Engineer: The target is the protein annotated as dinitrogenase iron-molybdenum cofactor, from Peptococcaceae.

Target sequence: MAVSTGKRDLSGLVDDRFGRCPYFMLCDSDDVEGTAEWKDNPALASTGGAGIAAGEFLDREKVKVLITGSLGPNALRVVQASGVSAFSAPESMTVLESTRAWAKGSLSPITVAGQAHAGER

Starting nanobody, numbered sequentially along the chain: QVQLVETGGGLVQPGGSLRLSCTASGFTGTIKFMTWYRQAPGKQRELVAVILVADGGANYTDSVRGRFTISRDNTKNMVYLQMNSLKPEDTAVYYCNVRGSDSWGQGTQVTVSS

Predicted structure:
Amino acid sequence: MAVSTGKRDLSGLVDDRFGRCPYFMLCDSDDVEGTAEWKDNPALASTGGAGIAAGEFLDREKVKVLITGSLGPNALRVVQASGVSAFSAPESMTVLESTRAWAKGSLSPITVAGQAHAGER
Amino acid sequence: QVQLVETGGGLVQPGGSLRLSCTASGFTGTIKFMTWYRQAPGKQRELVAVILVADGGANYTDSVRGRFTISRDNTKNMVYLQMNSLKPEDTAVYYCNVRGSDSWGQGTQVTVSS
């Protein structure tokens, strides 16, 4: 499982940006607090194609589930091609809260692209 | 198991061009991403470019952006790296890879020298 976030802490908020978030929290969904790891988003410094770099990173880390605020059209295309199940969480939710909401089935799947962020392509 | 074969390296003058090729075989399942790495003498292997196999979307490390183009043959598991405006700092052994696996080819040497 991966969660887009701006802080290296479970109390950090979900970040709206998949390709431009500062960090991903990686964990085993069965033990979030015991397995949480923090990774820099490799796409953060990229100009264009950030969704490709972030998607390749998730595939390399063998991520199956993504929690993020939203996905632009190009990011959604990459995530879907990678076989990752993506879910939307509001930016008011902490990383930890988002994982618990996902486990309860409270998060909506991202199957339709949201508005693209500026500079995302 | 997984076999990676890189070709197309050589000696070229600064400002020159080369096209590298990579063939991947012996894998199980679908390759989603292919990558090019390079390793200069005395340096660690570094990421150069990545392509999403399904639609050809790509990203690059900043030092090669605008000069290198990664591409794919839609009918084969072949990936190319077109290298233009080559500089001496591009001198390295170039490797392709899948999923950051511990399977590596022999690489192909690129040397940019006046």

Analyst: Every structure and outcome here is computed, and none has been confirmed by experiment.

Engineer: The first candidate makes K32Y and F33N in the binder's CDR1. What happens?

Analyst: The pair is expected to reduce affinity. In the starting binder, K32 forms a salt bridge with target D59 and a hydrogen bond to the backbone of S82, while F33 rests on target G55, E56 and D59. The candidate has no reliable pose. A small polar asparagine plausibly cannot replace the phenyl ring, but neither substitution is isolated.

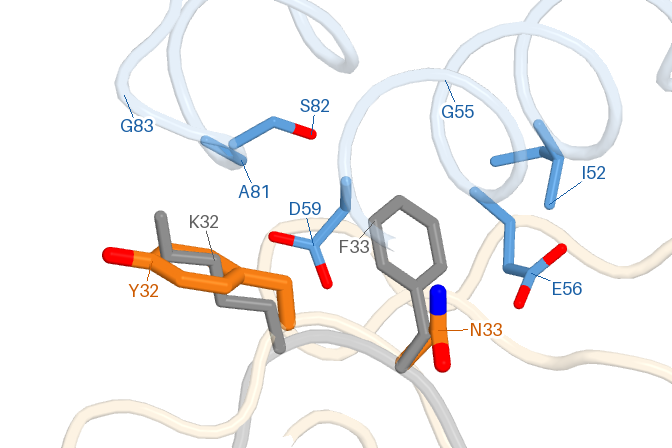
K32Y and F33N overlaid on the earlier pose near target E56, D59 and S82, with old side chains gray, new ones orange and target residues blue. Throughout, dashed lines are the polar contacts of just the one model drawn; only those that persist from model to model count as bonds in the text.

Engineer: What about K32L with G57K in CDR2?

Analyst: Affinity is expected to fall, and the placement is uncertain. Leucine cannot form a salt bridge with target D59. Binder G57 only grazes target I52, and a lysine there might put positive charge near target R77.

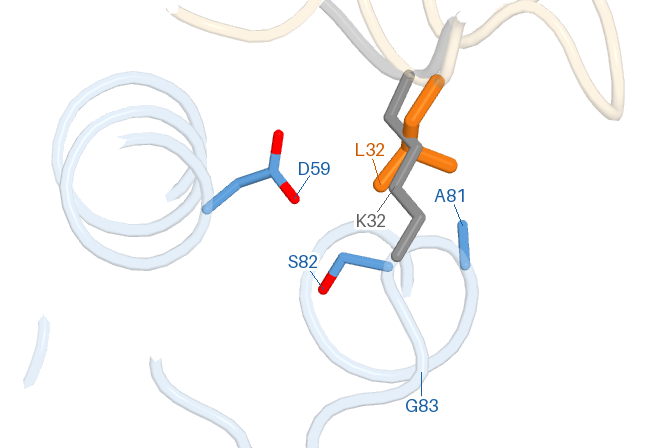
K32L with target D59, A81, S82 and G83.

Engineer: And T35N, L52V, A58M and G100Y, spread over all three CDRs?

Analyst: Together they are expected to reduce affinity. Binder T35 lies against target E56, and binder L52 against the hydrophobic target residues I52, V78 and A81; binder A58 and G100 make only glancing contact. Valine may be too short for that patch, though without a dependable pose the cause stays open.

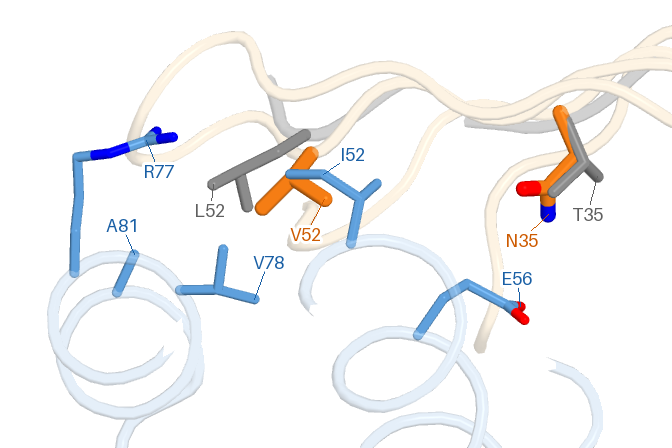
L52V and T35N overlaid on the earlier pose, near target I52, E56, V78 and A81.

Engineer: How does G57D fare with R99A in CDR3?

Analyst: This pair is expected to enhance affinity. Binder D57 packs against target I52 and forms a salt bridge with target R77, which already pairs with binder D55. Binder A99 settles against target D59 and R60, which the arginine only brushed. Binder N97 also gains a hydrogen bond to target R60, and binder F33 reaches target S82. Better charge matching at both sites is a reasonable inference. This becomes the best design so far.

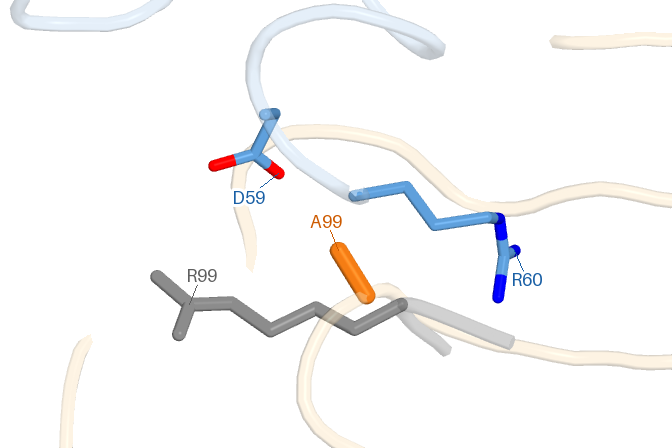
R99A with target D59 and R60.

Engineer: Building on that, what do F33L and L52F do?

Analyst: They are expected to leave affinity about the same, so neither is kept. The pose shifts: binder L33 trades the ring's contacts for target V78, and binder F52 lies on target R77 and V78 instead of I52 and A81. Binder K32 loses its salt bridge and hydrogen bond, while binder Y37 gains a hydrogen bond to target E56. The gains and losses seem to cancel.

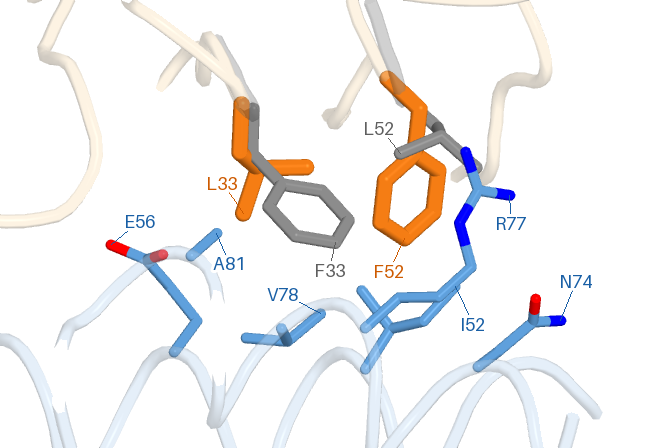
F33L and L52F near target I52, R77, V78 and A81, with the old binder overlaid on the new pose.

Engineer: What about L52T with S101R in CDR3?

Analyst: A large reduction in affinity is expected, with no trustworthy pose. Threonine offers less hydrophobic surface to target I52 and A81. Binder S101 sits at the edge of target R60, so an arginine there could be repelled.

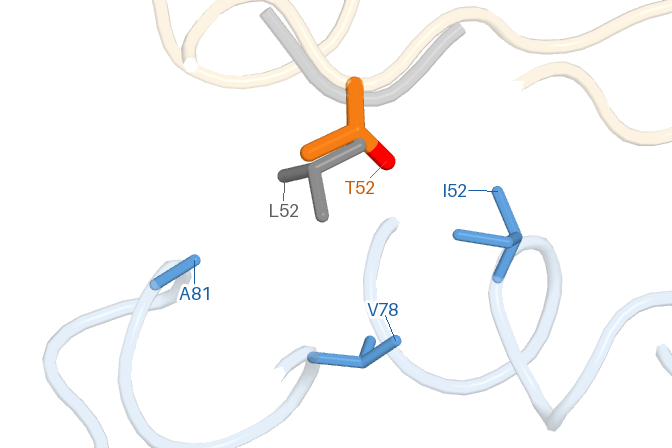
L52T overlaid on the earlier pose, beside target I52, V78 and A81.

Engineer: And V50L in CDR2 with N97Y in CDR3?

Analyst: These are expected to reduce affinity sharply. Binder V50 fits against target I52, A53 and E56, and binder N97 hydrogen-bonds to target R60. Both replacements are bulkier and may crowd the interface, but the candidate cannot be placed well enough to tell.

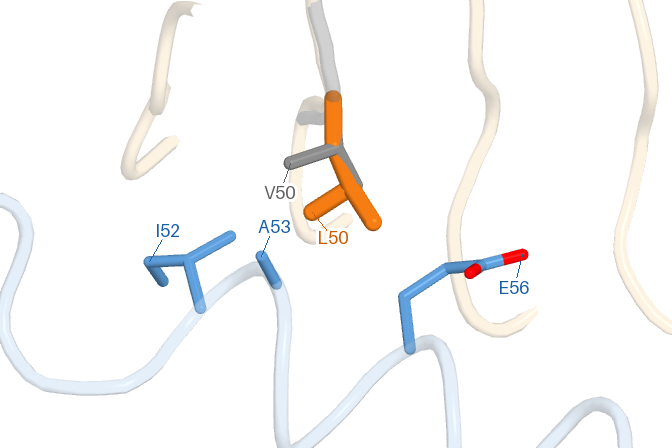
V50L overlaid on the earlier pose, beside target I52, A53 and E56.

Engineer: How about K32N and D57E?

Analyst: Expect reduced affinity. Binder N32 makes only a hydrogen bond to target D59, giving up the salt bridge and the contacts with S82. Binder E57 still touches target I52 but no longer pairs with R77, and binder V50 leaves target A53. Glutamate keeps the charge, so its extra length may misplace the carboxylate.

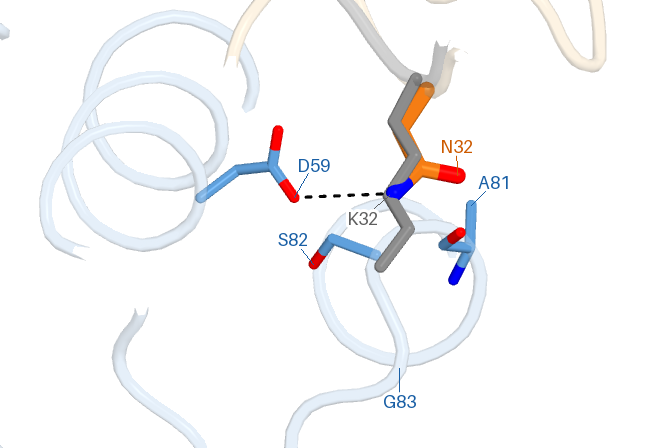
K32N with target D59, A81, S82 and G83.

Engineer: What follows from A54Q in CDR2 and V98L in CDR3?

Analyst: The pair is expected to reduce affinity. Binder Q54 reaches target A81, where alanine had no stable contact, and binder L98 loses valine's faint touch on target R60. Binder A99 gains target E56 and the backbone of binder G100 hydrogen-bonds to target K62, while binder F33 leaves target S82. These contacts do not clearly explain the decline.

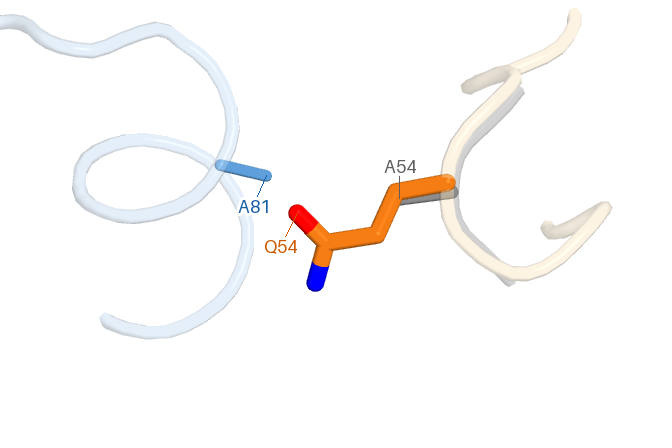
A54Q with target A81.

Engineer: Next come F33D, L52Y, D55E and A99P. What is the result?

Analyst: Affinity is expected to drop steeply, and no clear pose emerges. Aspartate replaces the binder ring lying on target E56 and D59, which probably sets like charges together. The other substitutions alter the binder's hydrophobic contact with target I52 and A81, its D55 salt bridge to target R77, and the CDR3 backbone beside target R60.

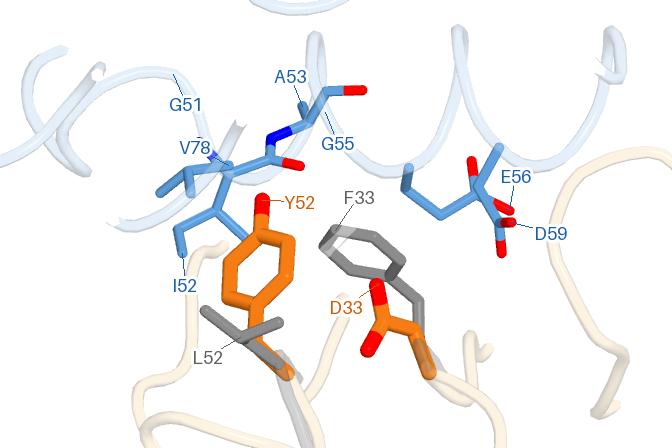
L52Y and F33D overlaid on the earlier pose, near target I52, E56, D59 and V78.

Engineer: And V50P, L52F, D55G and D57Y, all in CDR2?

Analyst: This set is expected to reduce affinity greatly, leaving the pose unresolved. It removes both binder aspartates that pair with target R77, and proline may distort the strand that carries binder V50 against target I52, A53 and E56.

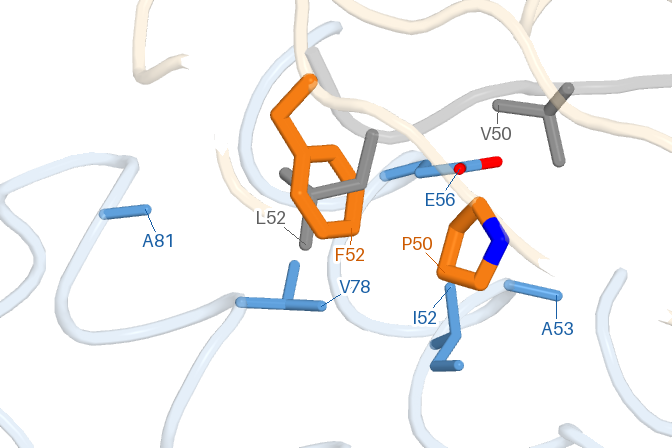
L52F and V50P with target I52, A53, E56, V78 and A81.

Engineer: What about T35H with D57V?

Analyst: Much lower affinity is expected, again without a reliable pose. Valine might still touch target I52, but it cannot form a salt bridge with R77. Histidine also adds bulk where binder T35 meets target E56, so either could contribute.

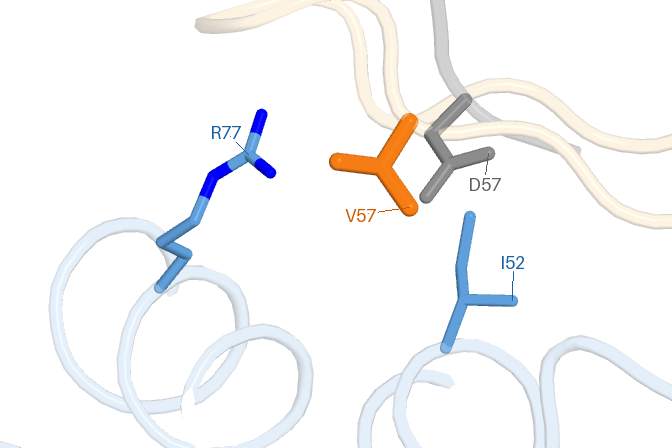
D57V with target I52 and R77.

Engineer: How do F33Y and D55N compare?

Analyst: They are expected to reduce affinity substantially, although both are conservative. Asparagine removes the charge that binder D55 offers target R77, and tyrosine adds a hydroxyl to a ring already lying against target G55, E56, D59 and S82. The pose is too uncertain to separate these explanations.

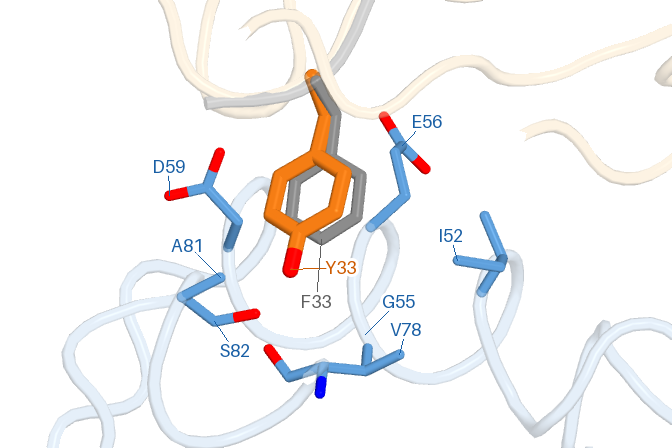
F33Y overlaid on the earlier pose, near target G55, E56, D59 and S82.

Engineer: What happens with K32Y, A58G, N59W and G100S?

Analyst: The combination is expected to enhance affinity. Binder W59 keeps asparagine's hydrogen bond to target S46 and its packing on G49 and I52, then adds packing on S46 and A53 and a hydrogen bond to the G48 backbone. A broad ring plausibly suits this glycine-rich loop, whose backbone is exposed. Binder Y32 gives up lysine's salt bridge and hydrogen bond but spreads across target D59, A81, S82 and G83.

Binder G58 still only grazes target I52, and binder S100 has no lasting contact. Some packing is lost, including binder V50 on target A53 and binder L52 on target I52. This is now the best design so far.

Engineer: Didn't the first candidate also contain K32Y?

Analyst: Yes, alongside F33N and in a different background. That suggests its companions matter, and no single substitution here can take the credit.

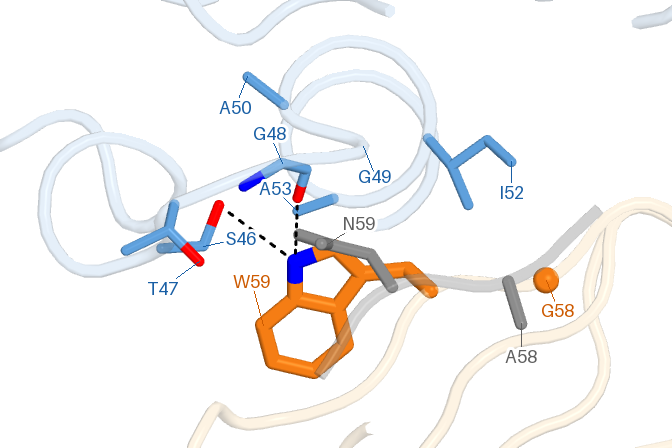
N59W and A58G with target S46, G48, G49, I52 and A53.

Engineer: From there, what do F33N, D57W, W59R and A99R do?

Analyst: They are expected to reduce affinity heavily, with no credible pose. The binder loses the F33 ring on the target helix, the W59 ring by the target loop, and the D57 salt bridge to target R77. It also regains an arginine near target R60.

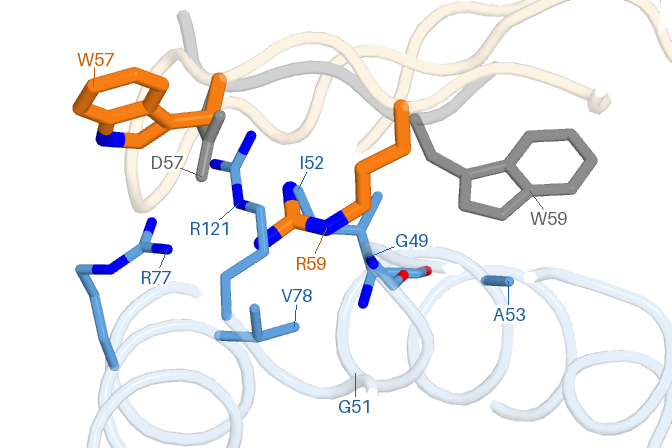
W59R and D57W overlaid on the earlier pose, near target G49, I52, A53 and R77.

Engineer: And Y32D with N97R?

Analyst: A large loss of affinity is expected. The pose shifts, and binder D32 retains only target A81 of tyrosine's contacts. Binder R97 swaps the hydrogen bond to target R60 for a salt bridge with target D59, but approaches the like charge of target K62. Binder F33 and V50 both leave target E56, which binder Y37 picks up. The new interactions apparently do not repay the lost packing.

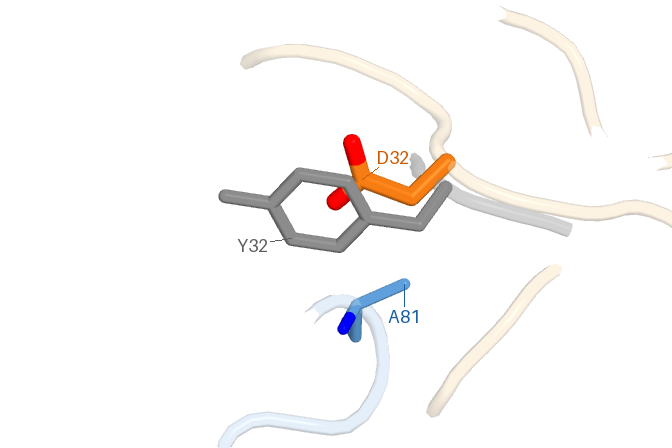
Y32D beside target A81, with the old binder overlaid on the new pose.

Engineer: What about T30I in CDR1, with D57I, W59N and A99R?

Analyst: These are expected to reduce affinity markedly. Binder position 30 makes no stable contact either way. Binder I57 merely skims target I52 and R77, and binder N59 keeps only target G49 and I52, with a hydrogen bond to the G49 backbone. Binder R99 hardly reaches target D59 and K62. Binder S100 gains packing on target R60, but binder N97 loses its hydrogen bond there. Weakening several anchors at once is the likely cost.

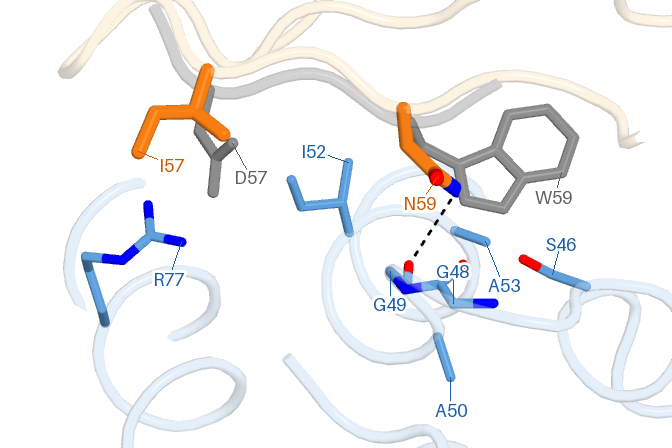
W59N and D57I with target S46, G49, I52, A53 and R77.

Engineer: How do Y32N, D57G, G58T and W59N fare?

Analyst: Affinity is expected to fall a long way. Binder N32 hydrogen-bonds to target D59 and touches S82, but misses A81 and G83. Binder G57 loses the salt bridge to target R77 and, like binder T58, only brushes target I52. Binder N59 keeps the hydrogen bond to target S46 but loses G48 and A53. Binder D55 gains packing on target R77, seemingly too little to offset the missing rings and charge.

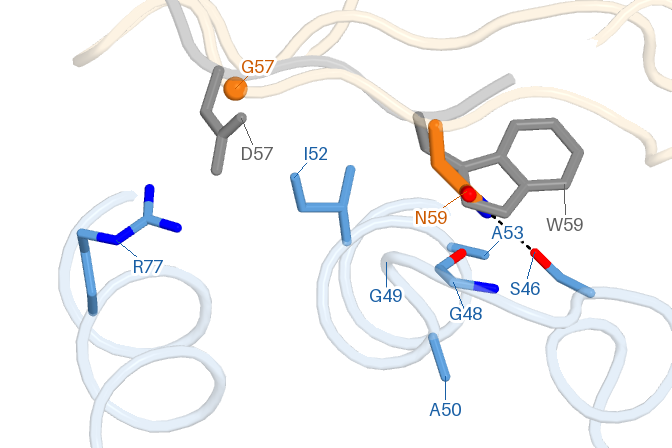
W59N and D57G with target S46, G48, G49, I52, A53 and R77.

Engineer: Which design is best overall?

Analyst: The one carrying K32Y, G57D, A58G, N59W, R99A and G100S. It is expected to enhance affinity greatly over the start, though its modelled interface is only moderately certain.

Final sequence: QVQLVETGGGLVQPGGSLRLSCTASGFTGTIYFMTWYRQAPGKQRELVAVILVADGDGWYTDSVRGRFTISRDNTKNMVYLQMNSLKPEDTAVYYCNVASSDSWGQGTQVTVSS

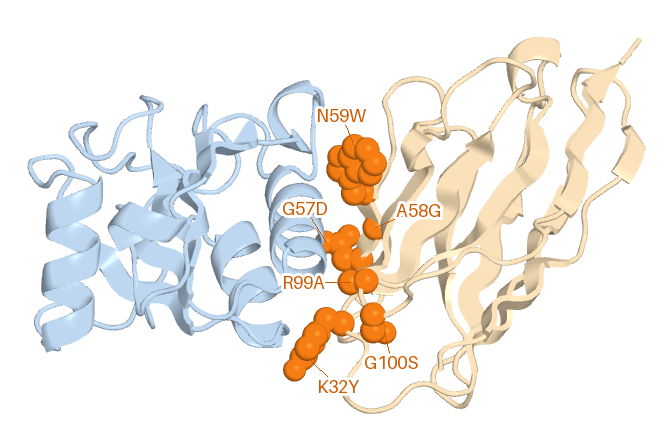
The final complex, with the target pale blue, the binder pale orange and side chains that differ from the start as orange spheres.

Engineer: So what does this target want from a binder?

Analyst: The predictions favor aromatic rings at binder positions 32 and 33, covering target G55, E56, D59 and the stretch from A81 to G83, and tryptophan at binder 59 against the loop from target S46 to G49. Between them, binder V50 and L52 supply hydrophobic packing on target I52, V78 and A81, with binder T35 on target E56. Aspartates at binder 55 and 57 pair with target R77, while binder N97 and a small A99 suit target R60.

They disfavor removing or lengthening those aspartates, putting small polar or acidic residues in place of the rings, shortening binder L52, and adding arginine in CDR3 near target R60 and K62. Because the substitutions always come in groups, each preference is an inference from combinations.